# Editing a minibinder against a DUF3783 domain-containing protein

The target is a DUF3783 domain-containing protein from Anaerocolumna.

Target sequence: MKETIVLFNIPVREKRLKIGKALLPLGIAVKAADKKDYLQSIDYLAGYKDMSGIKDIYDGSELEGEMIVMAGLSGAKMETVLTALKKAGVQKTCLKAVLTDTNRFWTAPELYEELIKEYNKMNEQP

Starting binder sequence: MSEEEIEELVEDYMRMGPSYQDGVLRHVEDPELRRAFLEARERGDRERMRELLREMLRGIFERMARR

This is the structural model for those sequences.
Amino acid sequence: MKETIVLFNIPVREKRLKIGKALLPLGIAVKAADKKDYLQSIDYLAGYKDMSGIKDIYDGSELEGEMIVMAGLSGAKMETVLTALKKAGVQKTCLKAVLTDTNRFWTAPELYEELIKEYNKMNEQP
Amino acid sequence: MSEEEIEELVEDYMRMGPSYQDGVLRHVEDPELRRAFLEARERGDRERMRELLREMLRGIFERMARR
């Protein structure tokens, strides 16, 4: 499995390029998802193409915030990726997920809504 | 790896939720450590979660350093 980072709703081109430049020497592929493709599964957007894509175009709203999905990363590279994101100006509150057997079939809007719920639960006062 | 770097990773995992945290769990070789973390998360024991994350991350980086 190729180590891959998928970017969602990071509209500033220079930020996307900074992320790519930081991760290129580490052998990590960086893909920027296009909103028109948000009917596709996360698995498809990450490049695991064992199925045909959906021909329909997503015409809904963009995500309300930035989201990043990490696929196939070794544990040792997680720290390096987080450092690169910080240097590129990605805030600590940017929603992040790893690709799993559960979420690989979801769409980006579905995943985003789940991550919002998880974030809110983790950051409520005990 | 420095203790400061470990703490930054711990807080990043604590800021997110299971969809991110599960990424580190698959790199933990000790099944008892993995189980303990899942139990602490289920009961909302945040300080125990942090302790276990530190241990998981140290183990991952110690294995890497031996290679």

Every structure and binding outcome here is computed, and none is measured in an assay.

## Round 1: Arg15Tyr

Binder Arg15, in helix 1, lies against target Tyr119 and the like-charged Lys92, with a backbone hydrogen bond to Asn123. Which is predicted to bind more tightly, the tyrosine variant or the starting design?

Result: The starting design, by far, so it remains the running best. The variant has no reliable docking position. Removing a like charge looks attractive, but a rigid ring may not fit where the flexible arginine does.

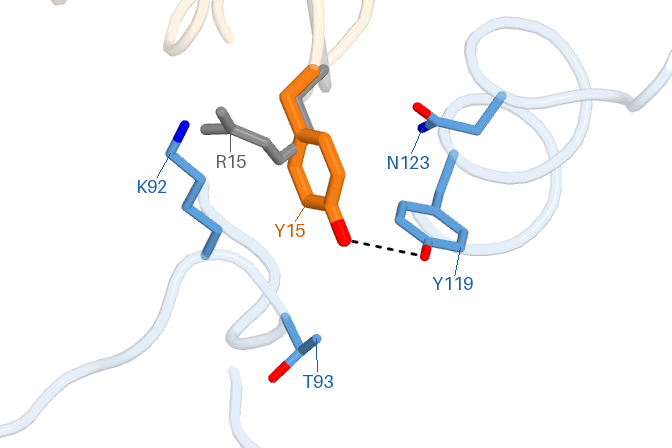
Arg15Tyr, with the old side chain gray, the new one orange, and target Lys92, Tyr119 and Asn123 blue. Each close-up shows one of several predicted models, with close polar atoms joined by dashes; the discussion ignores those that don't recur across predictions.

## Round 2: Ser19Tyr/His27Ser

In binder helix 2, Ser19 hydrogen-bonds to target Glu118 and, backbone to backbone, to Val98. Binder His27 rests on the target's Ser74 and Gly75 and hydrogen-bonds to its Leu73 and Gly75 backbone. Is any binding benefit predicted?

Result: None; the pair is a liability and is dropped. Its placement on the target is uncertain. Tyrosine may crowd the close backbone approach, or serine may fall short of histidine's partners.

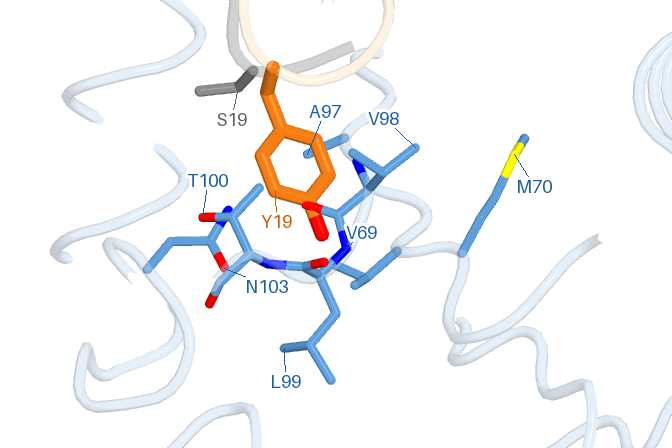
Ser19Tyr, laid onto the earlier pose, near target Met70, Ala97 and Val98.

## Round 3: Asp12Asn/Met14Ile

In binder helix 1, Asp12 touches target Leu82 and forms a salt bridge with Lys96, while binder Met14 meets target Met122. Would you regret ordering this variant?

Result: Probably; predicted binding is much worse, and neither edit stays. No dependable complex emerges. Asparagine gives up the charge behind the bridge, and isoleucine branches close to the backbone, so either could be responsible.

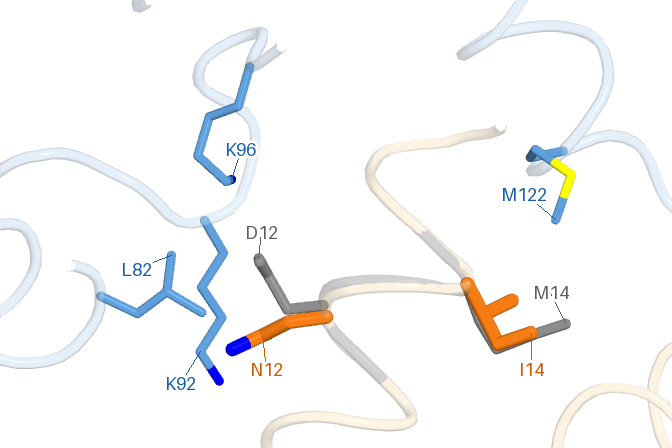
Asp12Asn/Met14Ile, laid onto the earlier pose, with target Leu82, Lys96 and Met122.

## Round 4: Ile60Val

Binder Ile60, in helix 4, sits against target Gly75. Which has the tighter predicted binding, the valine variant or the running best?

Result: Neither; they look equivalent, and isoleucine stays. Valine, one carbon smaller, only grazes Gly75, which suggests that this contact contributes little.

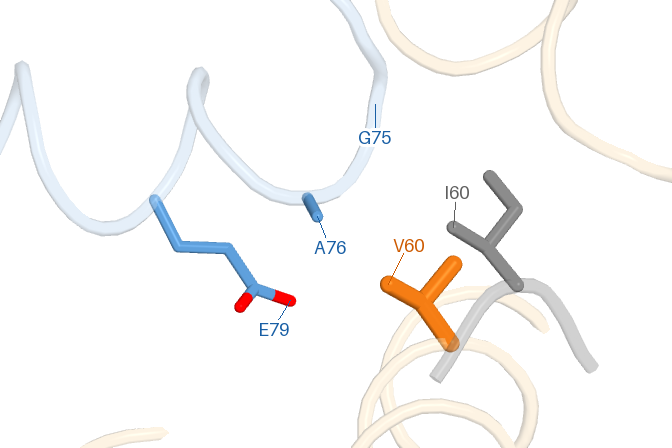
Ile60Val beside target Gly75, Ala76 and Glu79.

## Round 5: Met14Ile/Arg26Lys

Binder Met14 leans on target Met122, while binder Arg26, in helix 2, just brushes target Leu99. Does predicted binding gain from this pair?

Result: No, it suffers badly, and the pair is discarded. The binding geometry is unresolved. Both variants carrying Met14Ile fare poorly, which casts suspicion on isoleucine, although it is never tested alone.

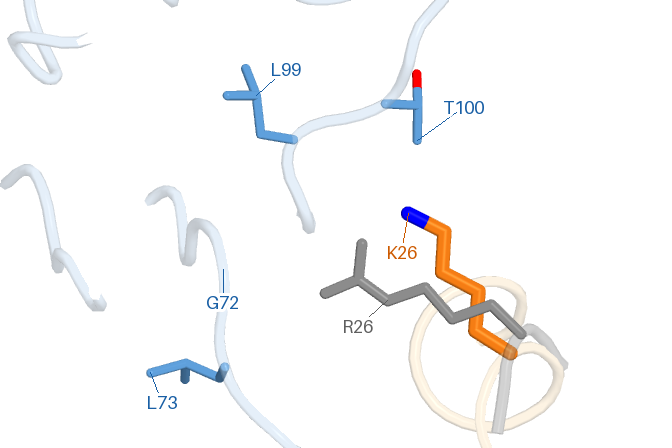
Arg26Lys near target Leu73, Leu99 and Thr100.

## Round 6: Pro18Ser/Ser19Gly

At the start of binder helix 2, Pro18 rests on target Glu118, and binder Ser19 hydrogen-bonds to target Glu118 and Val98. Is this an order you would regret?

Result: Very likely; modelled binding falls sharply, so the running best stands. The variant cannot be placed with confidence. Glycine lacks serine's hydroxyl, and both edits free the backbone, which may loosen the start of the helix.

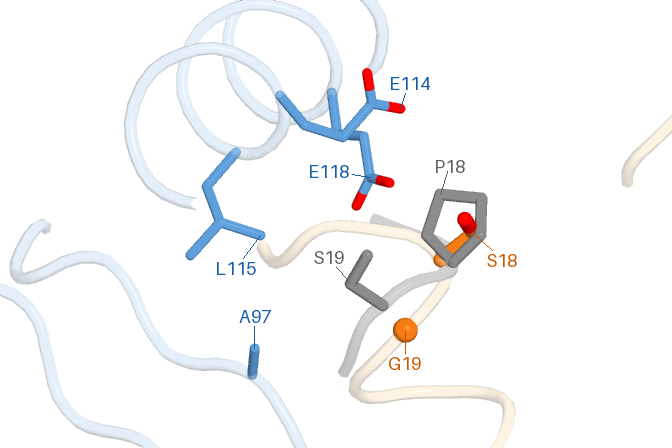
Pro18Ser/Ser19Gly, laid onto the earlier pose, with target Ala97, Leu115 and Glu118.

## Round 7: Glu5Ile/Tyr20Leu

Binder Glu5, in helix 1, sits near the similarly negative target Glu79. Binder Tyr20, in helix 2, covers target Met70, Met78, Lys96 and Ala97. Which is expected to bind more tightly, this variant or the running best?

Result: The variant, by a wide margin, and it becomes the running best. Ile5 makes no lasting target contact, while Leu20 keeps tyrosine's partners. Binder Asp12 leaves target Leu82 and Lys96 for a salt bridge with Lys86. Binder Tyr13 gains contact with target Leu82 and a hydrogen bond to Glu79, which binder Met1 no longer touches.

Relief of charge repulsion could explain the gain, as could a better fit of leucine on a largely nonpolar patch. The edits arrive together, so neither can claim the credit.

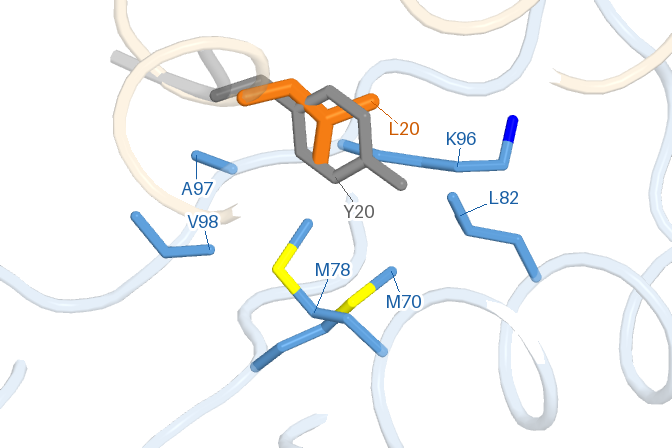
Tyr20Leu among target Met70, Met78, Leu82, Lys96 and Ala97.

## Round 8: Asp12Glu

Binder Asp12 now pairs with target Lys86. Glutamate keeps the charge and adds one carbon. Is there any benefit?

Result: Yes, predicted binding improves, and Glu12 joins the running best. It lies against target Lys96 and forms a salt bridge with it. The extra reach probably helps it meet this strand lysine, at least in the present design.

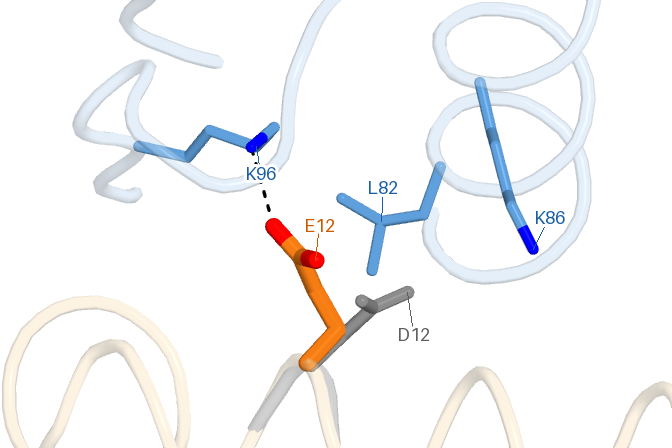
Asp12Glu with target Leu82, Lys86 and Lys96.

## Round 9: Ser19Gly/Leu20Thr

Binder Ser19 touches target Ala97 and hydrogen-bonds to Val98 and Glu118. Binder Leu20 nestles among target Met70, Met78, Leu82, Lys96 and Ala97. Would ordering this pair bring regret?

Result: Probably; computed binding is far weaker, and both edits are left behind. No trustworthy arrangement appears. Losing serine's hydroxyl may cost a hydrogen bond, while the smaller, polar threonine may cover the nonpolar patch poorly.

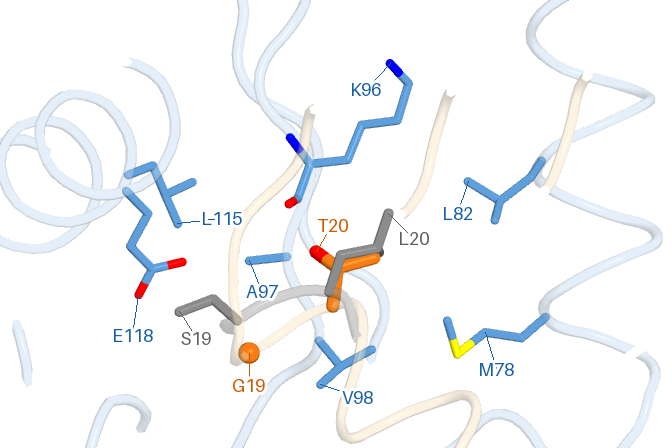
Ser19Gly/Leu20Thr, laid onto the earlier pose, with target Met78, Lys96, Val98 and Glu118.

## Round 10: Tyr13Trp

Binder Tyr13, in helix 1, contacts target Met78 and Leu82 and hydrogen-bonds to Glu79. Does the tryptophan variant or the running best bind more tightly in the prediction?

Result: The running best, by a long way, and it is retained. The variant's position is uncertain. The broad double ring may be too bulky here, and it cannot offer Glu79 the same hydroxyl.

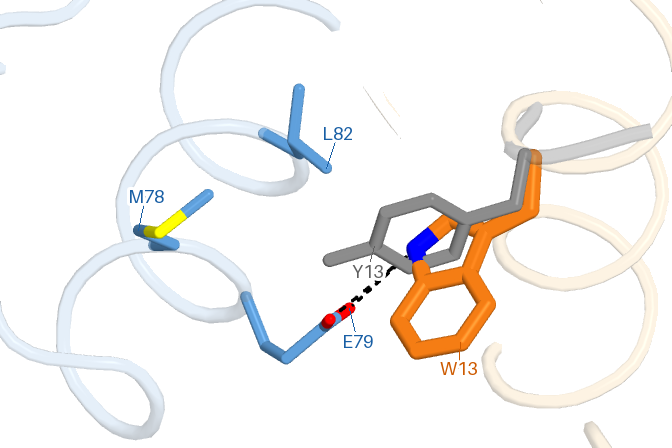
Tyr13Trp beside target Met78, Glu79 and Leu82.

## Round 11: Gly17Ser

Binder Gly17, in the loop between helices 1 and 2, only skims target Glu118 and Met122. Is a small side chain expected to help binding?

Result: No, it is a serious liability, and glycine stays. There is no reliable complex to inspect. The turn may require a backbone shape that favors glycine, or there may be no room for a side chain.

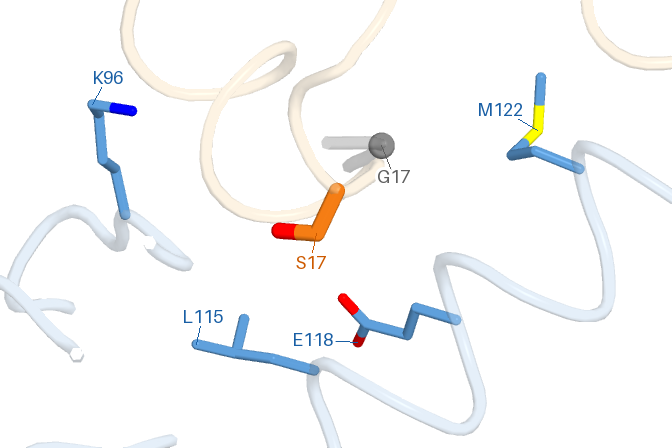
Gly17Ser near target Leu115, Glu118 and Met122.

## Round 12: Pro18Met/Gly23Ser

Binder Pro18 lies on target Glu118, and binder Gly23, further along helix 2, lightly contacts target Met78 and Val98. Would you be sorry to order this one?

Result: Probably; predicted binding drops steeply, and the edits are set aside. The docking is unresolved. Methionine removes proline's backbone restraint, and serine adds bulk where the helix nears the target; either might do the damage.

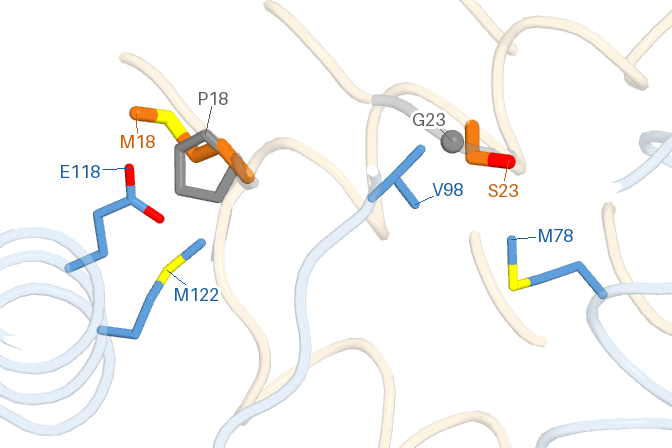
Pro18Met/Gly23Ser with target Met78, Val98, Glu118 and Met122.

## Round 13: Arg46Ala/Leu57Lys

In binder helix 4, Arg46 hydrogen-bonds to the backbone of target Met122, and binder Leu57 touches target Glu79. Which is modelled as the tighter binder, the variant or the running best?

Result: Neither; they are about level, so the edits are not kept. Ala46 has no stable target contact, while Lys57 stays against Glu79 and adds a salt bridge. Binder Leu20 also loses target Met78. The gains and losses may cancel, or each may matter little.

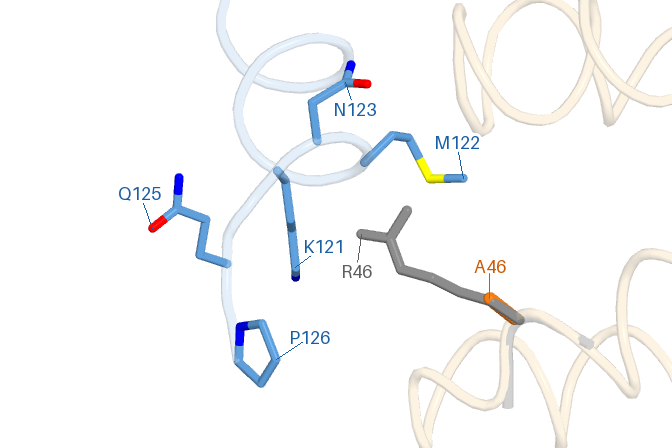
Arg46Ala near target Lys121, Met122 and Asn123.

## Round 14: Tyr13Lys/Met64Ala

Binder Tyr13 meets target Met78 and Leu82 and hydrogen-bonds to Glu79. Binder Met64, in helix 4, rests on target Ala76. Is anything gained by replacing both?

Result: Yes, there is a predicted binding benefit, and both edits enter the running best. Lys13 forms a salt bridge with Glu79, while Ala64 hardly reaches Ala76. Binder Ile60 settles against target Gly75, binder Arg15 loses target Tyr119, and binder Leu20 loses target Met78.

A slender, positive side chain plausibly suits the acidic Glu79 where bulky tryptophan does not, but Met64Ala may also contribute.

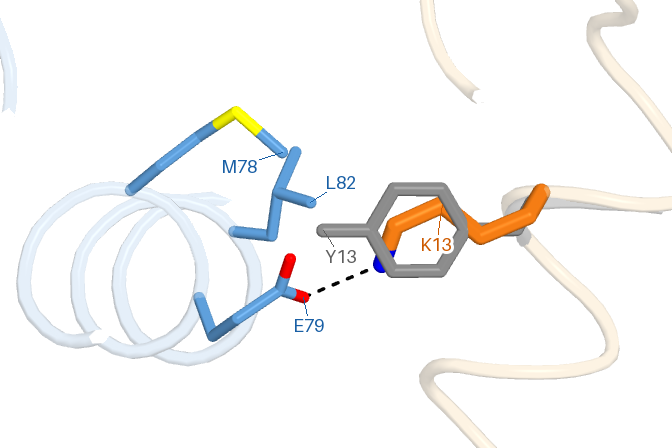
Tyr13Lys beside target Met78, Glu79 and Leu82.

## Round 15: Leu20Val/His27Tyr

Binder Leu20 now touches target Leu82 and Lys96. Binder His27 lies along target Leu73 to Gly75, hydrogen-bonding to that backbone. Would you come to regret this order?

Result: Probably; expected binding is much poorer, and the running best is unchanged. The variant finds no convincing placement. Valine, like threonine earlier, may be too short, or tyrosine may be too large beside the target loop.

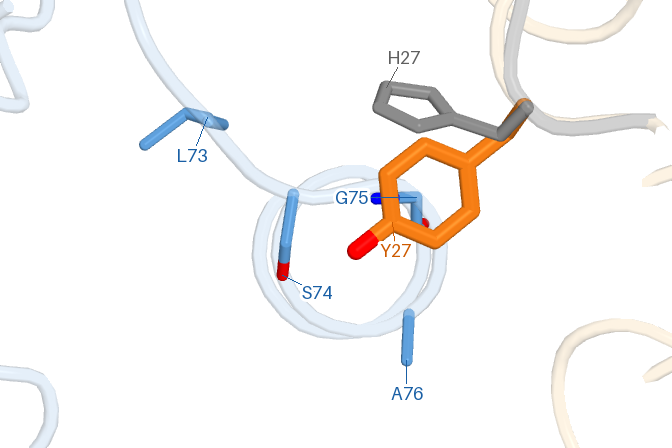
His27Tyr, laid onto the earlier pose, with target Leu73, Ser74 and Gly75.

## Round 16: His27Asn

Binder His27 touches target Ser74 and Gly75 and hydrogen-bonds to the backbone of Leu73 and Gly75. Which gives tighter predicted binding, asparagine or the running best's histidine?

Result: Neither; they look alike, and histidine stays. Asn27 keeps these contacts except the Leu73 hydrogen bond. Its amide seems able to stand in for histidine, suggesting that this bond is dispensable.

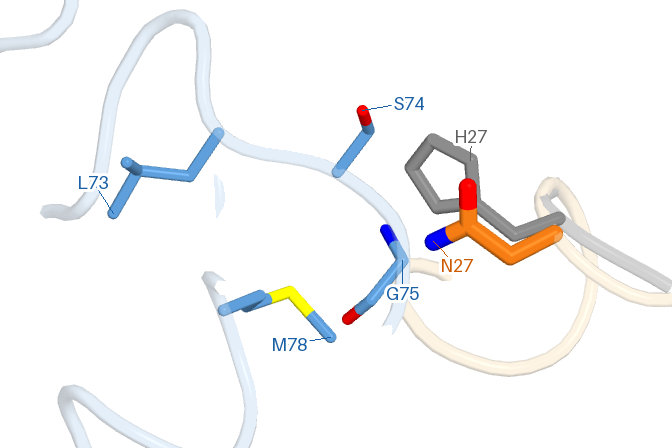
His27Asn near target Leu73, Ser74, Gly75 and Met78.

## Round 17: Glu12Leu/Arg15Gln

Binder Glu12 bridges to target Lys96. Binder Arg15 sits against the positive target Lys92 and makes a backbone hydrogen bond to Asn123. Does removing both charges benefit modelled binding?

Result: No, it does great harm, and the pair is rejected. The bound arrangement is uncertain. As with Asp12Asn, losing the acid is a plausible cause, but a second edit again clouds the reading.

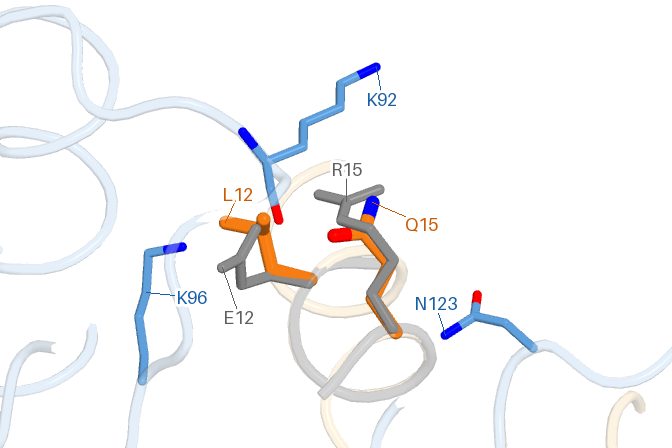
Glu12Leu/Arg15Gln, laid onto the earlier pose, with target Lys92, Lys96 and Asn123.

## Round 18: Gly17Arg/Met49Leu

Binder Gly17 grazes target Glu118 and Met122, and binder Met49, in helix 4, just reaches that same methionine. Is this a variant you would regret ordering?

Result: Probably; predicted binding is far worse, and neither edit is carried forward. No clear docking emerges. Arginine could in principle pair with Glu118, but even serine is costly here, so losing glycine is the likelier cause.

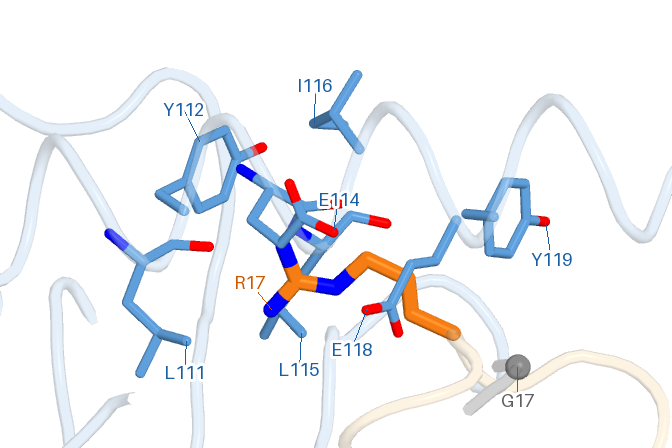
Gly17Arg, laid onto the earlier pose, near target Leu115, Glu118 and Tyr119.

## Round 19: Glu12Asp/Phe37Tyr

Binder Glu12 pairs with target Lys96, while binder Phe37, in helix 3, has no persistent target contact. Is any binding benefit predicted?

Result: No benefit and no harm, so the running best stays. Asp12 bridges to target Lys86, Tyr37 remains off the interface, and binder Arg15 regains target Tyr119. The contacts do not explain why glutamate's earlier advantage is absent; it may depend on the other edits present.

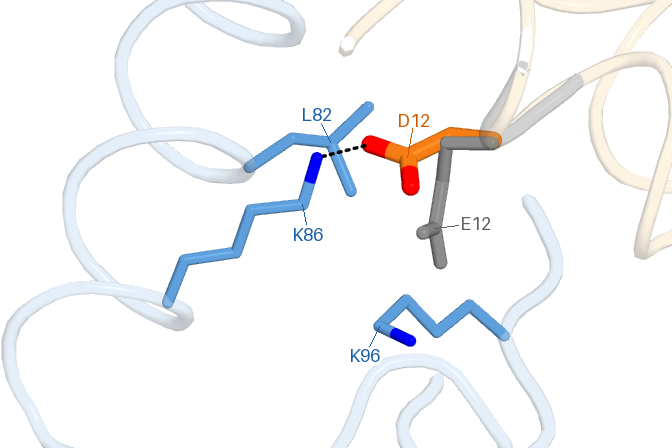
Glu12Asp with target Leu82, Lys86 and Lys96.

## The overall best: Glu5Ile/Asp12Glu/Tyr13Lys/Tyr20Leu/Met64Ala

This design carries the edits from rounds 7, 8 and 14. It is predicted to bind far better than the start, and its interface is modelled with confidence.

Final binder sequence: MSEEIIEELVEEKMRMGPSLQDGVLRHVEDPELRRAFLEARERGDRERMRELLREMLRGIFERAARR

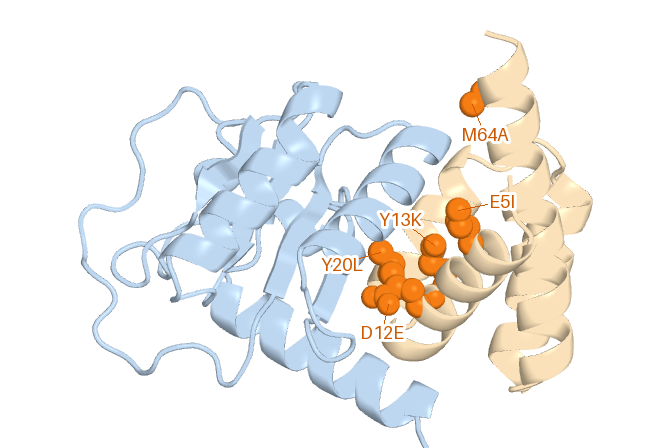
The whole final complex, with the target pale blue, the binder pale orange, and side chains that differ from the start as orange spheres.

## What this target wants from a binder

The predictions favor complementary charges along binder helix 1. Binder Glu8 pairs with target Lys86, binder Glu12 with target Lys96, and binder Lys13 with target Glu79. Aspartate can also serve at position 12, and the best design has no acid at position 5. Nonpolar contacts accompany these charges: binder Leu9 on target Leu82, binder Met14 on target Met122, and binder Met16 on target Leu95, Lys96 and Tyr119. Positions 8, 9 and 16 are untested.

They also favor keeping the binder's Gly17, Pro18 and Ser19, which bring the start of helix 2 against target Val98 and Glu118. Binder position 20 appears to suit leucine, and position 27 accepts histidine or asparagine to hydrogen-bond with the target's Gly75 backbone. Binder helix 4 seems more forgiving at positions 46, 57, 60 and 64.

The clearest binder edits to avoid are Tyr13Trp, Arg15Tyr and Gly17Ser, each predicted to be very costly alone. With less certainty, because they come from paired edits, the predictions also disfavor a neutral residue at 12, isoleucine at 14, replacement of Pro18 or Ser19, and short, branched side chains at 20.